The target is a tautomerase from Rhodospirillales, and the sequence used here may be just one domain of the protein.

Target sequence: MPFVRVDVPEGLDRATKARLRTGLHDCIVKTWFKEHIWIAIQDHFADPNEHMVMLSVGVRPGRGKEAERTQKLYELAQALFEKEIGTQPKEFILTMHEFEQHMCVSGGTGLPSLEEGTPDI

The binder is a 90-residue minibinder with this starting sequence: SRARLARRMARRIARYERRLLRLIAAGDAEGVLRLFRKLRRFRRRARRAGFDDLANDATYLIDEGAYEIRQYLREHGLPDNPELVAIAID

Co-folded model of the target and the binder:
């Protein structure tokens, strides 16, 4: 289950943030192939002379091709923000973070192992 | 030898990848799911032998393969598959 936090320039309206959230969901789906995604968009206190986008993405380790997926995610997300905010930010930063199975708890239980990720349905 | 085993396993997963691509192109969701069982077995063997990169490659093929076959099903108006949905959520 990927976790996405993005700090965006202040002043974006609700409709723009909704399109960014939908677009970020699609970016993660196309690179990490996971559809259960937590996305938080936060306004950041901007440097007086700079607008920045800072994207932080947490994923499980060991899914393969991490460098290639990260580069593609950067390209897709950068294109999304250029389209939706109408200006190029001074900086667009992506950081990837890995967390082991035991480092995340949701619903009162730990995440399943990648070996045991069998459908419950 | 360990190096020979690694090369043999690398060739096997390359064959699985080619088969996966053919199954996806044919829209054969059941064939994809059968191949996923082989990929999970392969992954377990690779981890036991200490070949983490090969095990991770198997995980990548399962993740990408599930996404791609679900795209085919959607594009052709075919019903989704609960087992594939669970992979996309996991």
């Amino acid at each position: 289950m990927p976790f996405v936090r993005v700090d965006v320039p202040e002043g974006l309206d609700r409709a723009t943030k909704a399109r960014l959230r939908t677009g970020l969901h699609d970016c993660i789906v196309k690179t990490w192939f996971k559809e259960h995604i937590w996305i938080a968009i936060q306004d950041h206190f901007a440097d007086p002379n700079e607008h920045m986008v800072m994207l932080s993405v947490g994923v499980r380790p060991g899914r393969g091709k991490e460098a290639e997926r990260t580069q593609k995610l950067y390209e897709l997300a950068q294109a999304l923000f250029e389209k939706e905010i109408g200006t190029q930010p001074k900086e667009f930063i992506l950081t990837m973070h890995e967390f082991e199975q035991h480092m995340c708890v949701s619903g009162g239980t730990g995440l399943p192992s990648l070996e045991e990720g069998t459908p419950d349905i | 030898s360990r190096a020979r085993l690694a090369r043999r396993m690398a060739r096997r997963i390359a064959r699985y990848e080619r088969r996966l691509l053919r199954l996806i192109a044919a829209g054969d969701a059941e064939g994809v799911l059968r191949l996923f069982r082989k990929l999970r077995r392969f992954r377990r063997r690779a981890r036991r032998a200490g070949f983490d990169d090969l095990a991770n490659d198997a995980t990548y093929l399962i993740d990408e393969g599930a996404y791609e076959i679900r795209q085919y099903l959607r594009e052709h108006g075919l019903p989704d598959n609960p087992e594939l949905v669970a992979i996309a959520i996991d």

The site centres on two target loops, one carrying Phe33, Lys34, Glu35 and His36, the other Gly62, Arg63, Gly64 and Lys65. Val29 and Arg69 lie in neighbouring helices. The starting binder meets this surface mainly through helices 3 and 4. All structures and outcomes below are computed predictions, with no experimental test behind them. Each step changes the best design so far, called the reference.

## Step 1: Asp57Met

Asp57Met leaves the binder stronger than the starting design, as predicted. The binder's Asp57, in helix 3, has no steady contact with the target, whereas methionine packs against target Lys65. A lysine has a long hydrocarbon stem beneath its charged tip, and a flexible nonpolar side chain probably suits that surface. Met57 is carried forward in the new reference.

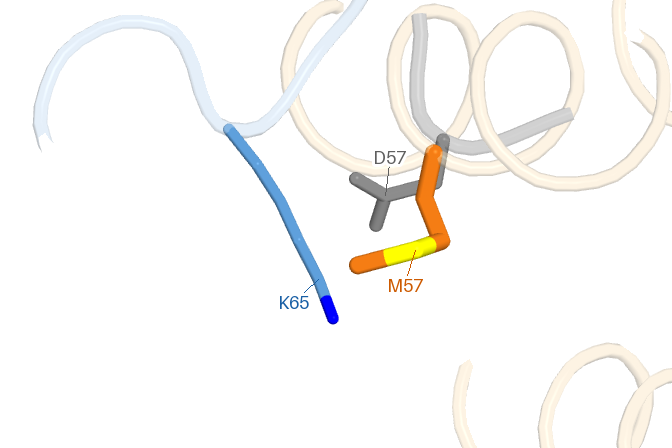
Asp57Met beside target Lys65, with the old side chain gray, the new one orange and target residues blue. Each close-up shows one of several predicted models, with close polar atoms joined by dashes; the discussion ignores those that don't recur across predictions.

## Step 2: Asn56Asp

Predicted affinity after Asn56Asp stands far below that of the reference. The binder's Asn56, in helix 3, rests against target Gly62. Aspartate has nearly the same shape but adds a negative charge, which may be unwelcome here. The variant has no reliable docked arrangement, so the cause cannot be traced to a contact. Asn56 stays.

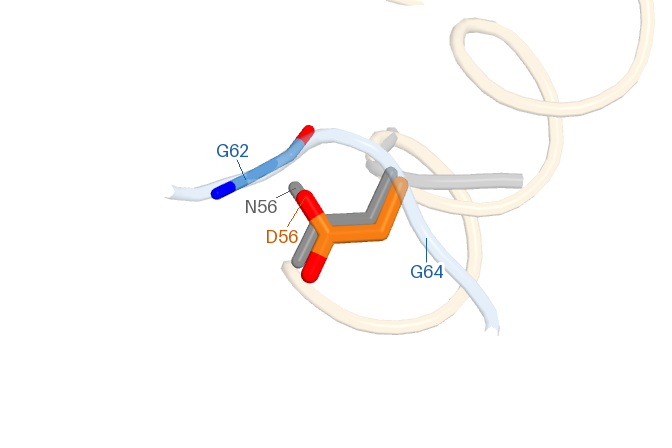
Asn56Asp laid onto the earlier design's pose, with target Gly62 and Gly64.

## Step 3: Glu64Tyr

With Glu64Tyr, the binder is expected to bind more strongly. Both side chains at this helix 3 position pack against target Phe33, so the gain probably lies in the quality of that contact. Tyrosine offers the phenylalanine a broad aromatic face in place of a charged group that prefers water. The reference now carries Met57 and Tyr64.

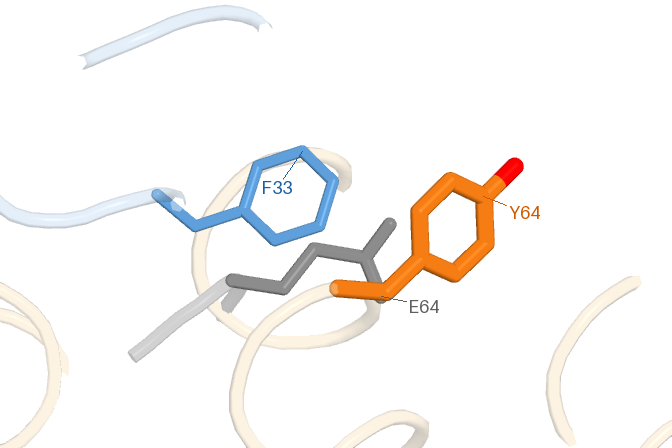
Glu64Tyr next to target Phe33.

## Step 4: Tyr60Ala

Tyr60Ala is a large predicted regression from the reference. The binder's Tyr60, in helix 3, bridges both target loops, touching Phe33, Gly64, Lys65 and Arg69 while its backbone hydrogen-bonds to that of Arg63. Alanine keeps the backbone bond and the Gly64 and Lys65 contacts but cannot reach Phe33 or Arg69. Binder Met57 also loses Lys65. A new salt bridge from binder Asp63 to target Arg69 apparently cannot make up for the missing ring.

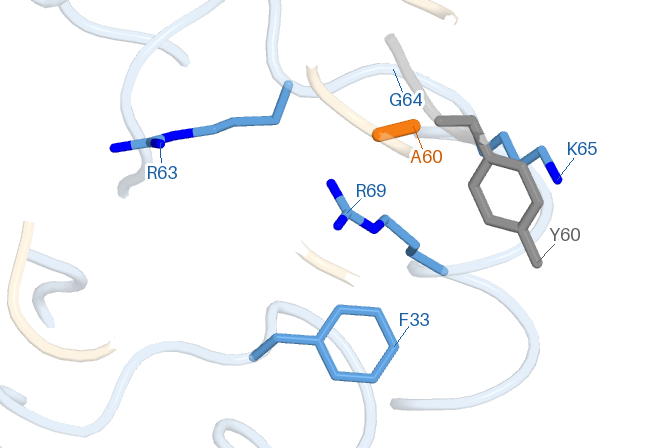
Tyr60Ala among target Phe33, Arg63, Gly64, Lys65 and Arg69.

## Step 5: Asn56Asp

Asn56Asp, now made on the reference containing Tyr64, is predicted to bind about as tightly as that reference. Aspartate preserves the packing on target Gly62, though its charge sits near the like charge of target Glu66. The contrast with step 2 may mean that Tyr64 makes the interface more forgiving, or may reflect uncertainty in the predictions. Asn56 is retained.

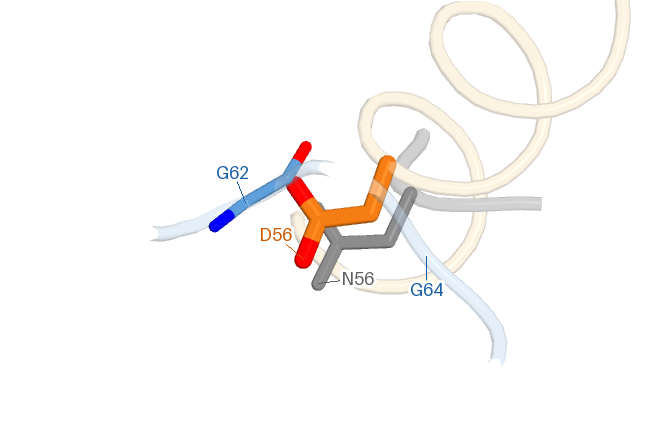
Asn56Asp near target Gly62 and Gly64.

## Step 6: Asp63Gln

Asp63Gln leaves a binder that is computed to be weaker. The binder's Asp63, in helix 3, touches target Phe33 and forms salt bridges with target Lys34 and Arg63. Neutral glutamine keeps only the packing, and the backbone bond between binder Tyr60 and target Arg63 disappears too. The negative charge seems to hold both loops against the helix, and Asp63 stays.

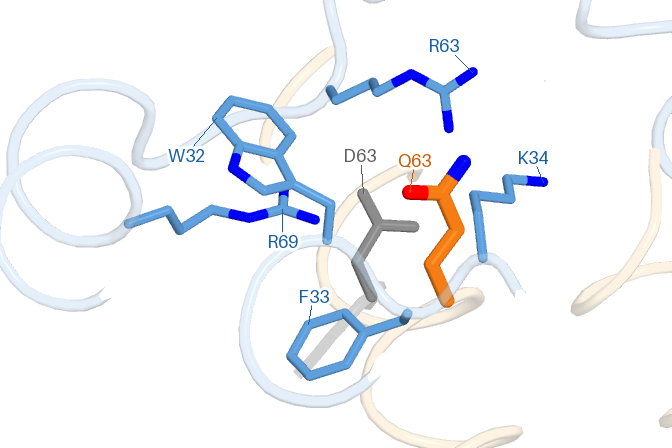
Asp63Gln with target Trp32, Phe33, Lys34, Arg63 and Arg69.

## Step 7: Ile89Phe

Modelled affinity after Ile89Phe stands roughly level with that of the reference. The binder's Ile89, in helix 4, packs against target His36, and the larger phenylalanine also touches Glu35. There appears to be room for a ring, but extra contact with a charged residue brings no clear benefit. The change is not kept.

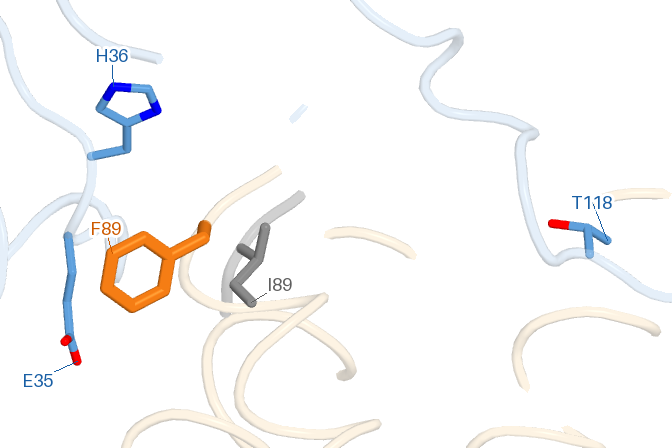
Ile89Phe with target Glu35, His36 and Thr118.

## Step 8: Tyr67Arg

If the binder takes Tyr67Arg, it is predicted to bind far less strongly. Its Tyr67, in helix 3, covers target Val29 and Phe33, and with arginine there the complex cannot be placed with confidence. A flexible, charged side chain is probably a poor substitute for a ring on this hydrophobic patch, particularly with target Lys30 in the same region. Tyr67 remains.

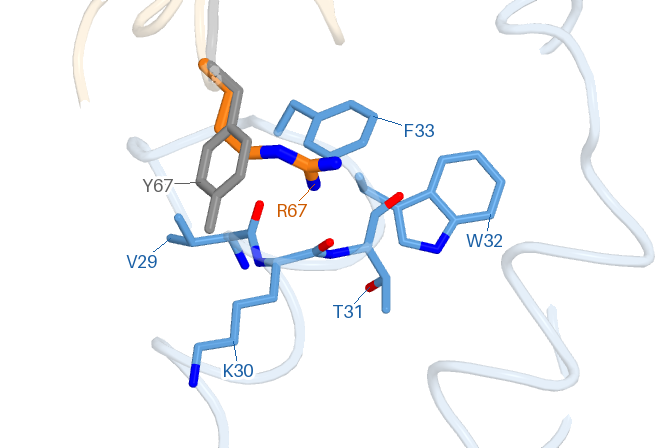
Tyr67Arg superimposed on the earlier design's pose, with target Val29, Lys30, Thr31, Trp32 and Phe33.

## Step 9: Ala88Glu

Ala88Glu is a computed step down from the reference. The binder's Ala88, in helix 4, packs against target Glu35 and shares a backbone hydrogen bond with it. Glutamate packs on Lys34 and Glu35 and hydrogen-bonds to the backbone of Glu35 and His36, while binder Arg74 gains a salt bridge to Glu35. However, the new carboxylate sits close to that of Glu35, and repulsion or crowding may outweigh the additions.

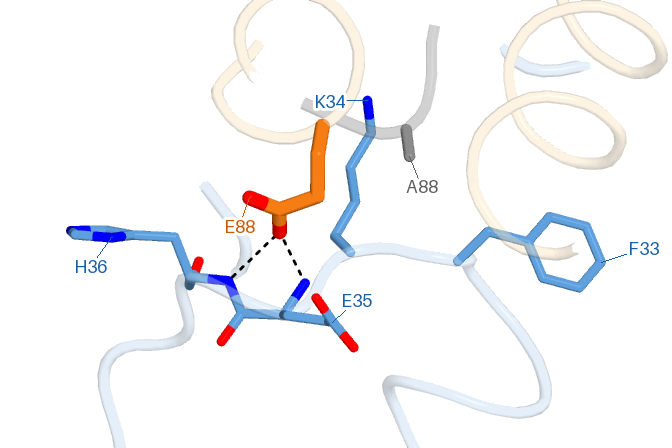
Ala88Glu beside target Phe33, Lys34, Glu35 and His36.

## Step 10: Tyr64Val

Tyr64Val likely gives looser binding than the reference, according to the prediction. Valine still touches target Phe33, but the binder's Tyr60 no longer does. The large ring at position 64 may help seat Phe33 against the neighbouring binder side chains, a job that a short, branched one does less well despite being hydrophobic. Tyr64 stays.

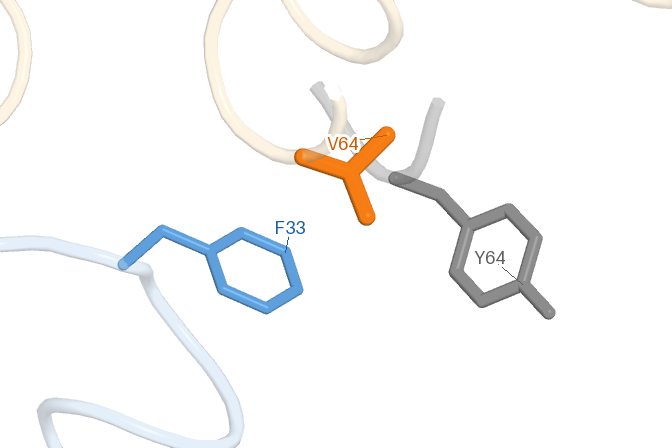
Tyr64Val against target Phe33.

## Step 11: Tyr64Asn

Tyr64Asn leaves the binder weaker in the model. Asparagine also packs on target Phe33, so the contact partners alone do not explain the drop. Glutamate, valine and asparagine all trail tyrosine here despite their different polarities, which suggests that the size and flat face of the ring are what count.

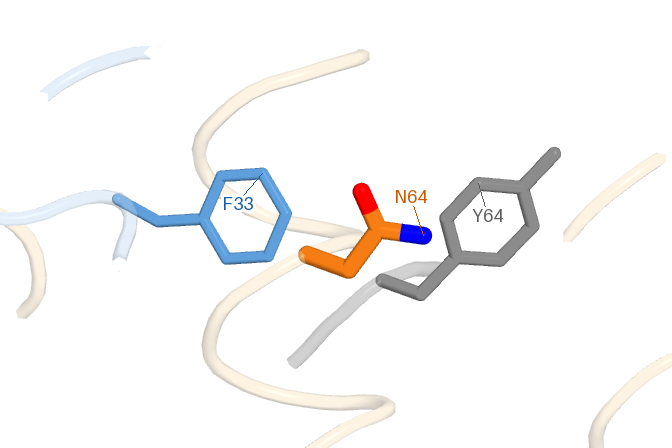
Tyr64Asn alongside target Phe33.

## Step 12: Tyr60Ile

Expected affinity after Tyr60Ile falls far below that of the reference. The binder's tyrosine reaches from target Phe33 to Arg69, while the isoleucine variant has no dependable binding position. Isoleucine is hydrophobic but shorter and branched near the backbone, so nonpolar character alone seems insufficient to fill this space.

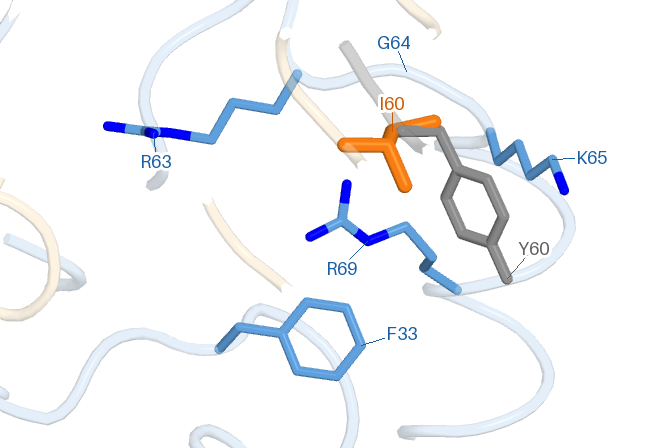
Tyr60Ile with target Phe33, Arg63, Gly64, Lys65 and Arg69.

## Step 13: Asp90Glu

With Asp90Glu, the binder is predicted to bind about as strongly as before. Its terminal Asp90 only grazes target Met1, Lys34, Arg63 and Leu114. The longer glutamate forms a salt bridge with Lys34 and a hydrogen bond with Thr118, and its backbone bonds to that of Met1. Such bonds may be worth little at a mobile chain end, where water competes for them. The reference is unchanged.

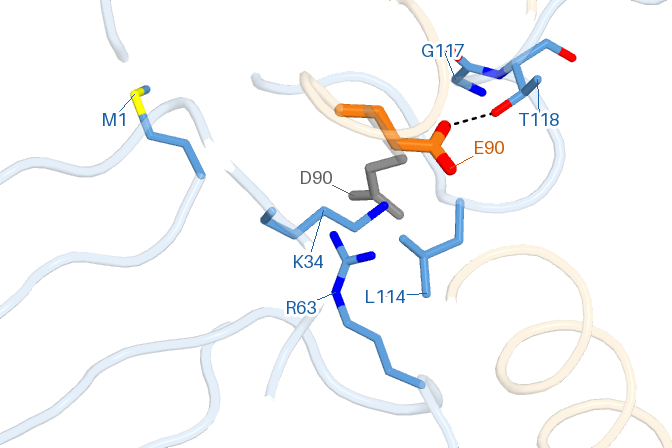
Asp90Glu with target Met1, Lys34, Arg63, Leu114, Gly117 and Thr118.

## Step 14: Tyr60Asp

Tyr60Asp is a steep regression from the reference in predicted binding. No convincing complex emerges to replace the one in which binder Tyr60 spans the two loops. Target Arg63, Lys65 and Arg69 might seem to invite an acid, but aspartate is short and costly to shield from water, and probably cannot stand in for the ring's packing.

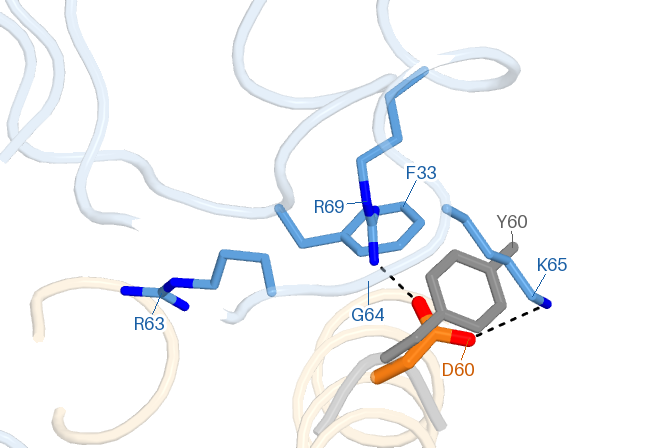
Tyr60Asp amid target Phe33, Arg63, Gly64, Lys65 and Arg69.

## Step 15: Arg70Glu

Arg70Glu is expected to bind far more loosely than the reference. The binder's Arg70, in helix 3, forms a salt bridge with target Glu35, and after the charge reversal the docking is uncertain. The likely reason is that an attractive pair becomes a repulsive one, although this change cannot separate the lost bridge from the added repulsion. Arg70 is kept.

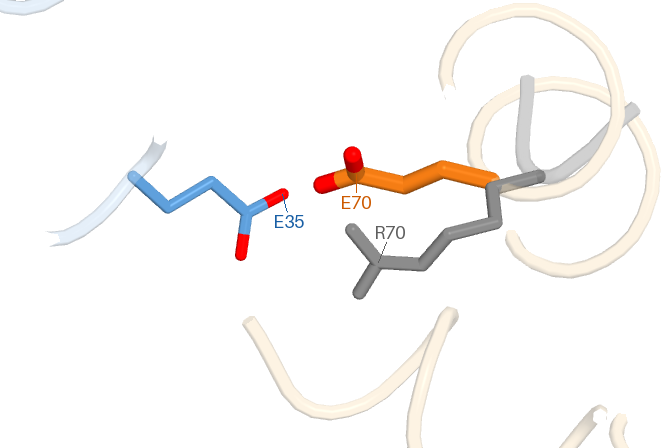
Arg70Glu overlaid on the earlier design's pose, with target Glu35.

## Step 16: Asp63Pro

Asp63Pro leaves a much weaker predicted binder, with no trustworthy placement on the target. Like glutamine, proline removes the charge that pairs with target Lys34 and Arg63. It also lacks the backbone NH needed for helical hydrogen bonding, so distortion of the binder's helix 3 may explain why it fares worse than glutamine.

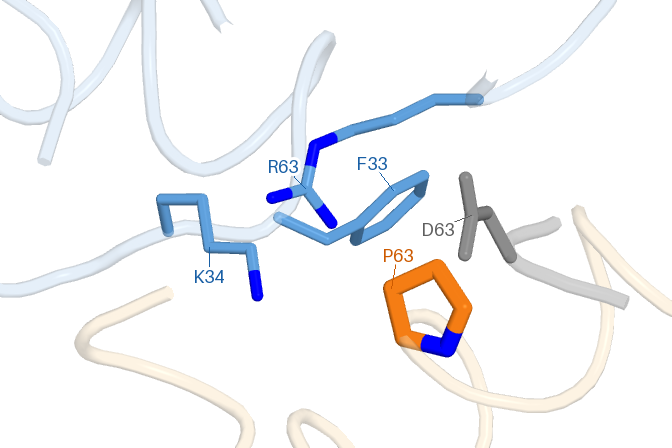
Asp63Pro near target Phe33, Lys34 and Arg63.

## Step 17: Ala88Tyr

Computed affinity after Ala88Tyr stands below that of the reference. Tyrosine keeps alanine's backbone bond and packing with target Glu35, and binder Arg74 again gains a salt bridge to that residue. These contacts do not account for the loss. Since neutral tyrosine and charged glutamate both fall short, size may be the shared problem, and Ala88 stays.

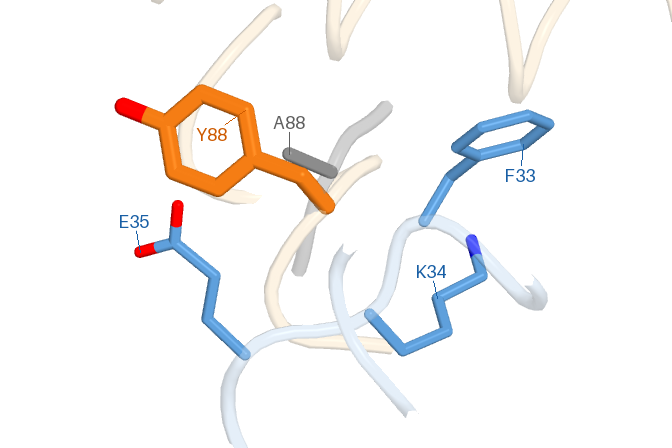
Ala88Tyr next to target Phe33, Lys34 and Glu35.

## Step 18: Tyr60Gln

If the binder carries Tyr60Gln, it is predicted to bind much less strongly. Glutamine behaves like alanine here, keeping the backbone bond to target Arg63 and the packing on Gly64 and Lys65 but missing Phe33 and Arg69. Binder Met57 again loses Lys65. The ring appears both to span the site and to support its neighbour's contact, so Tyr60 is retained.

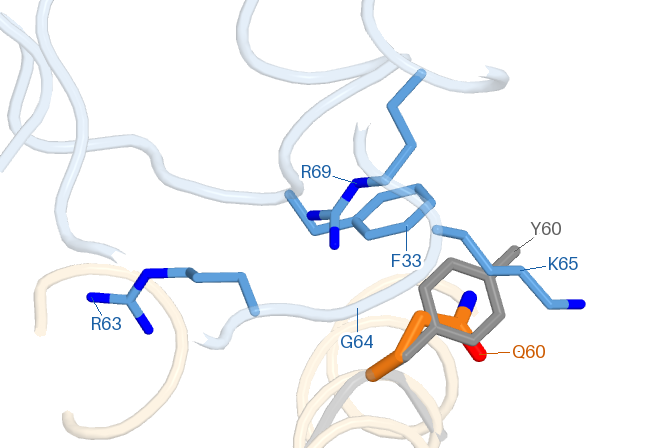
Tyr60Gln surrounded by target Phe33, Arg63, Gly64, Lys65 and Arg69.

## The resulting design

The best design is the reference from step 3, combining Asp57Met and Glu64Tyr. It is predicted to bind better than the starting design, and its interface is modelled with confidence.

Final sequence: SRARLARRMARRIARYERRLLRLIAAGDAEGVLRLFRKLRRFRRRARRAGFDDLANMATYLIDYGAYEIRQYLREHGLPDNPELVAIAID

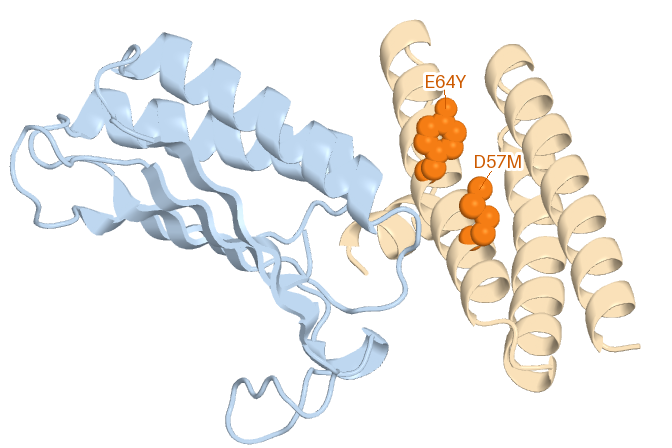
The whole final complex, with the target pale blue, the binder pale orange and the side chains that differ from the start as orange spheres.

## What this target wants

The predictions favor a helix that surrounds target Phe33 with aromatic side chains, here binder Tyr60, Tyr64 and Tyr67. Position 60 tolerates none of the replacements tried, probably because its ring also reaches the second loop and Arg69. Beside it, methionine at binder position 57 adds packing against target Lys65.

They also favor matched charges, with aspartate at binder position 63 facing target Lys34 and Arg63, and arginine at 70 facing target Glu35. In helix 4, binder Ile87 and Ala88 hydrogen-bond to the target backbone, and a small side chain does best at 88. Positions 89 and 90 accept the similar residues tried without gain, while asparagine is the safer choice at 56.

The changes to avoid, on these predictions, are trading the tyrosines for small or charged residues, removing or reversing the paired charges, putting proline in helix 3 and adding bulk at 88. Extra contacts alone are no assurance of better predicted binding.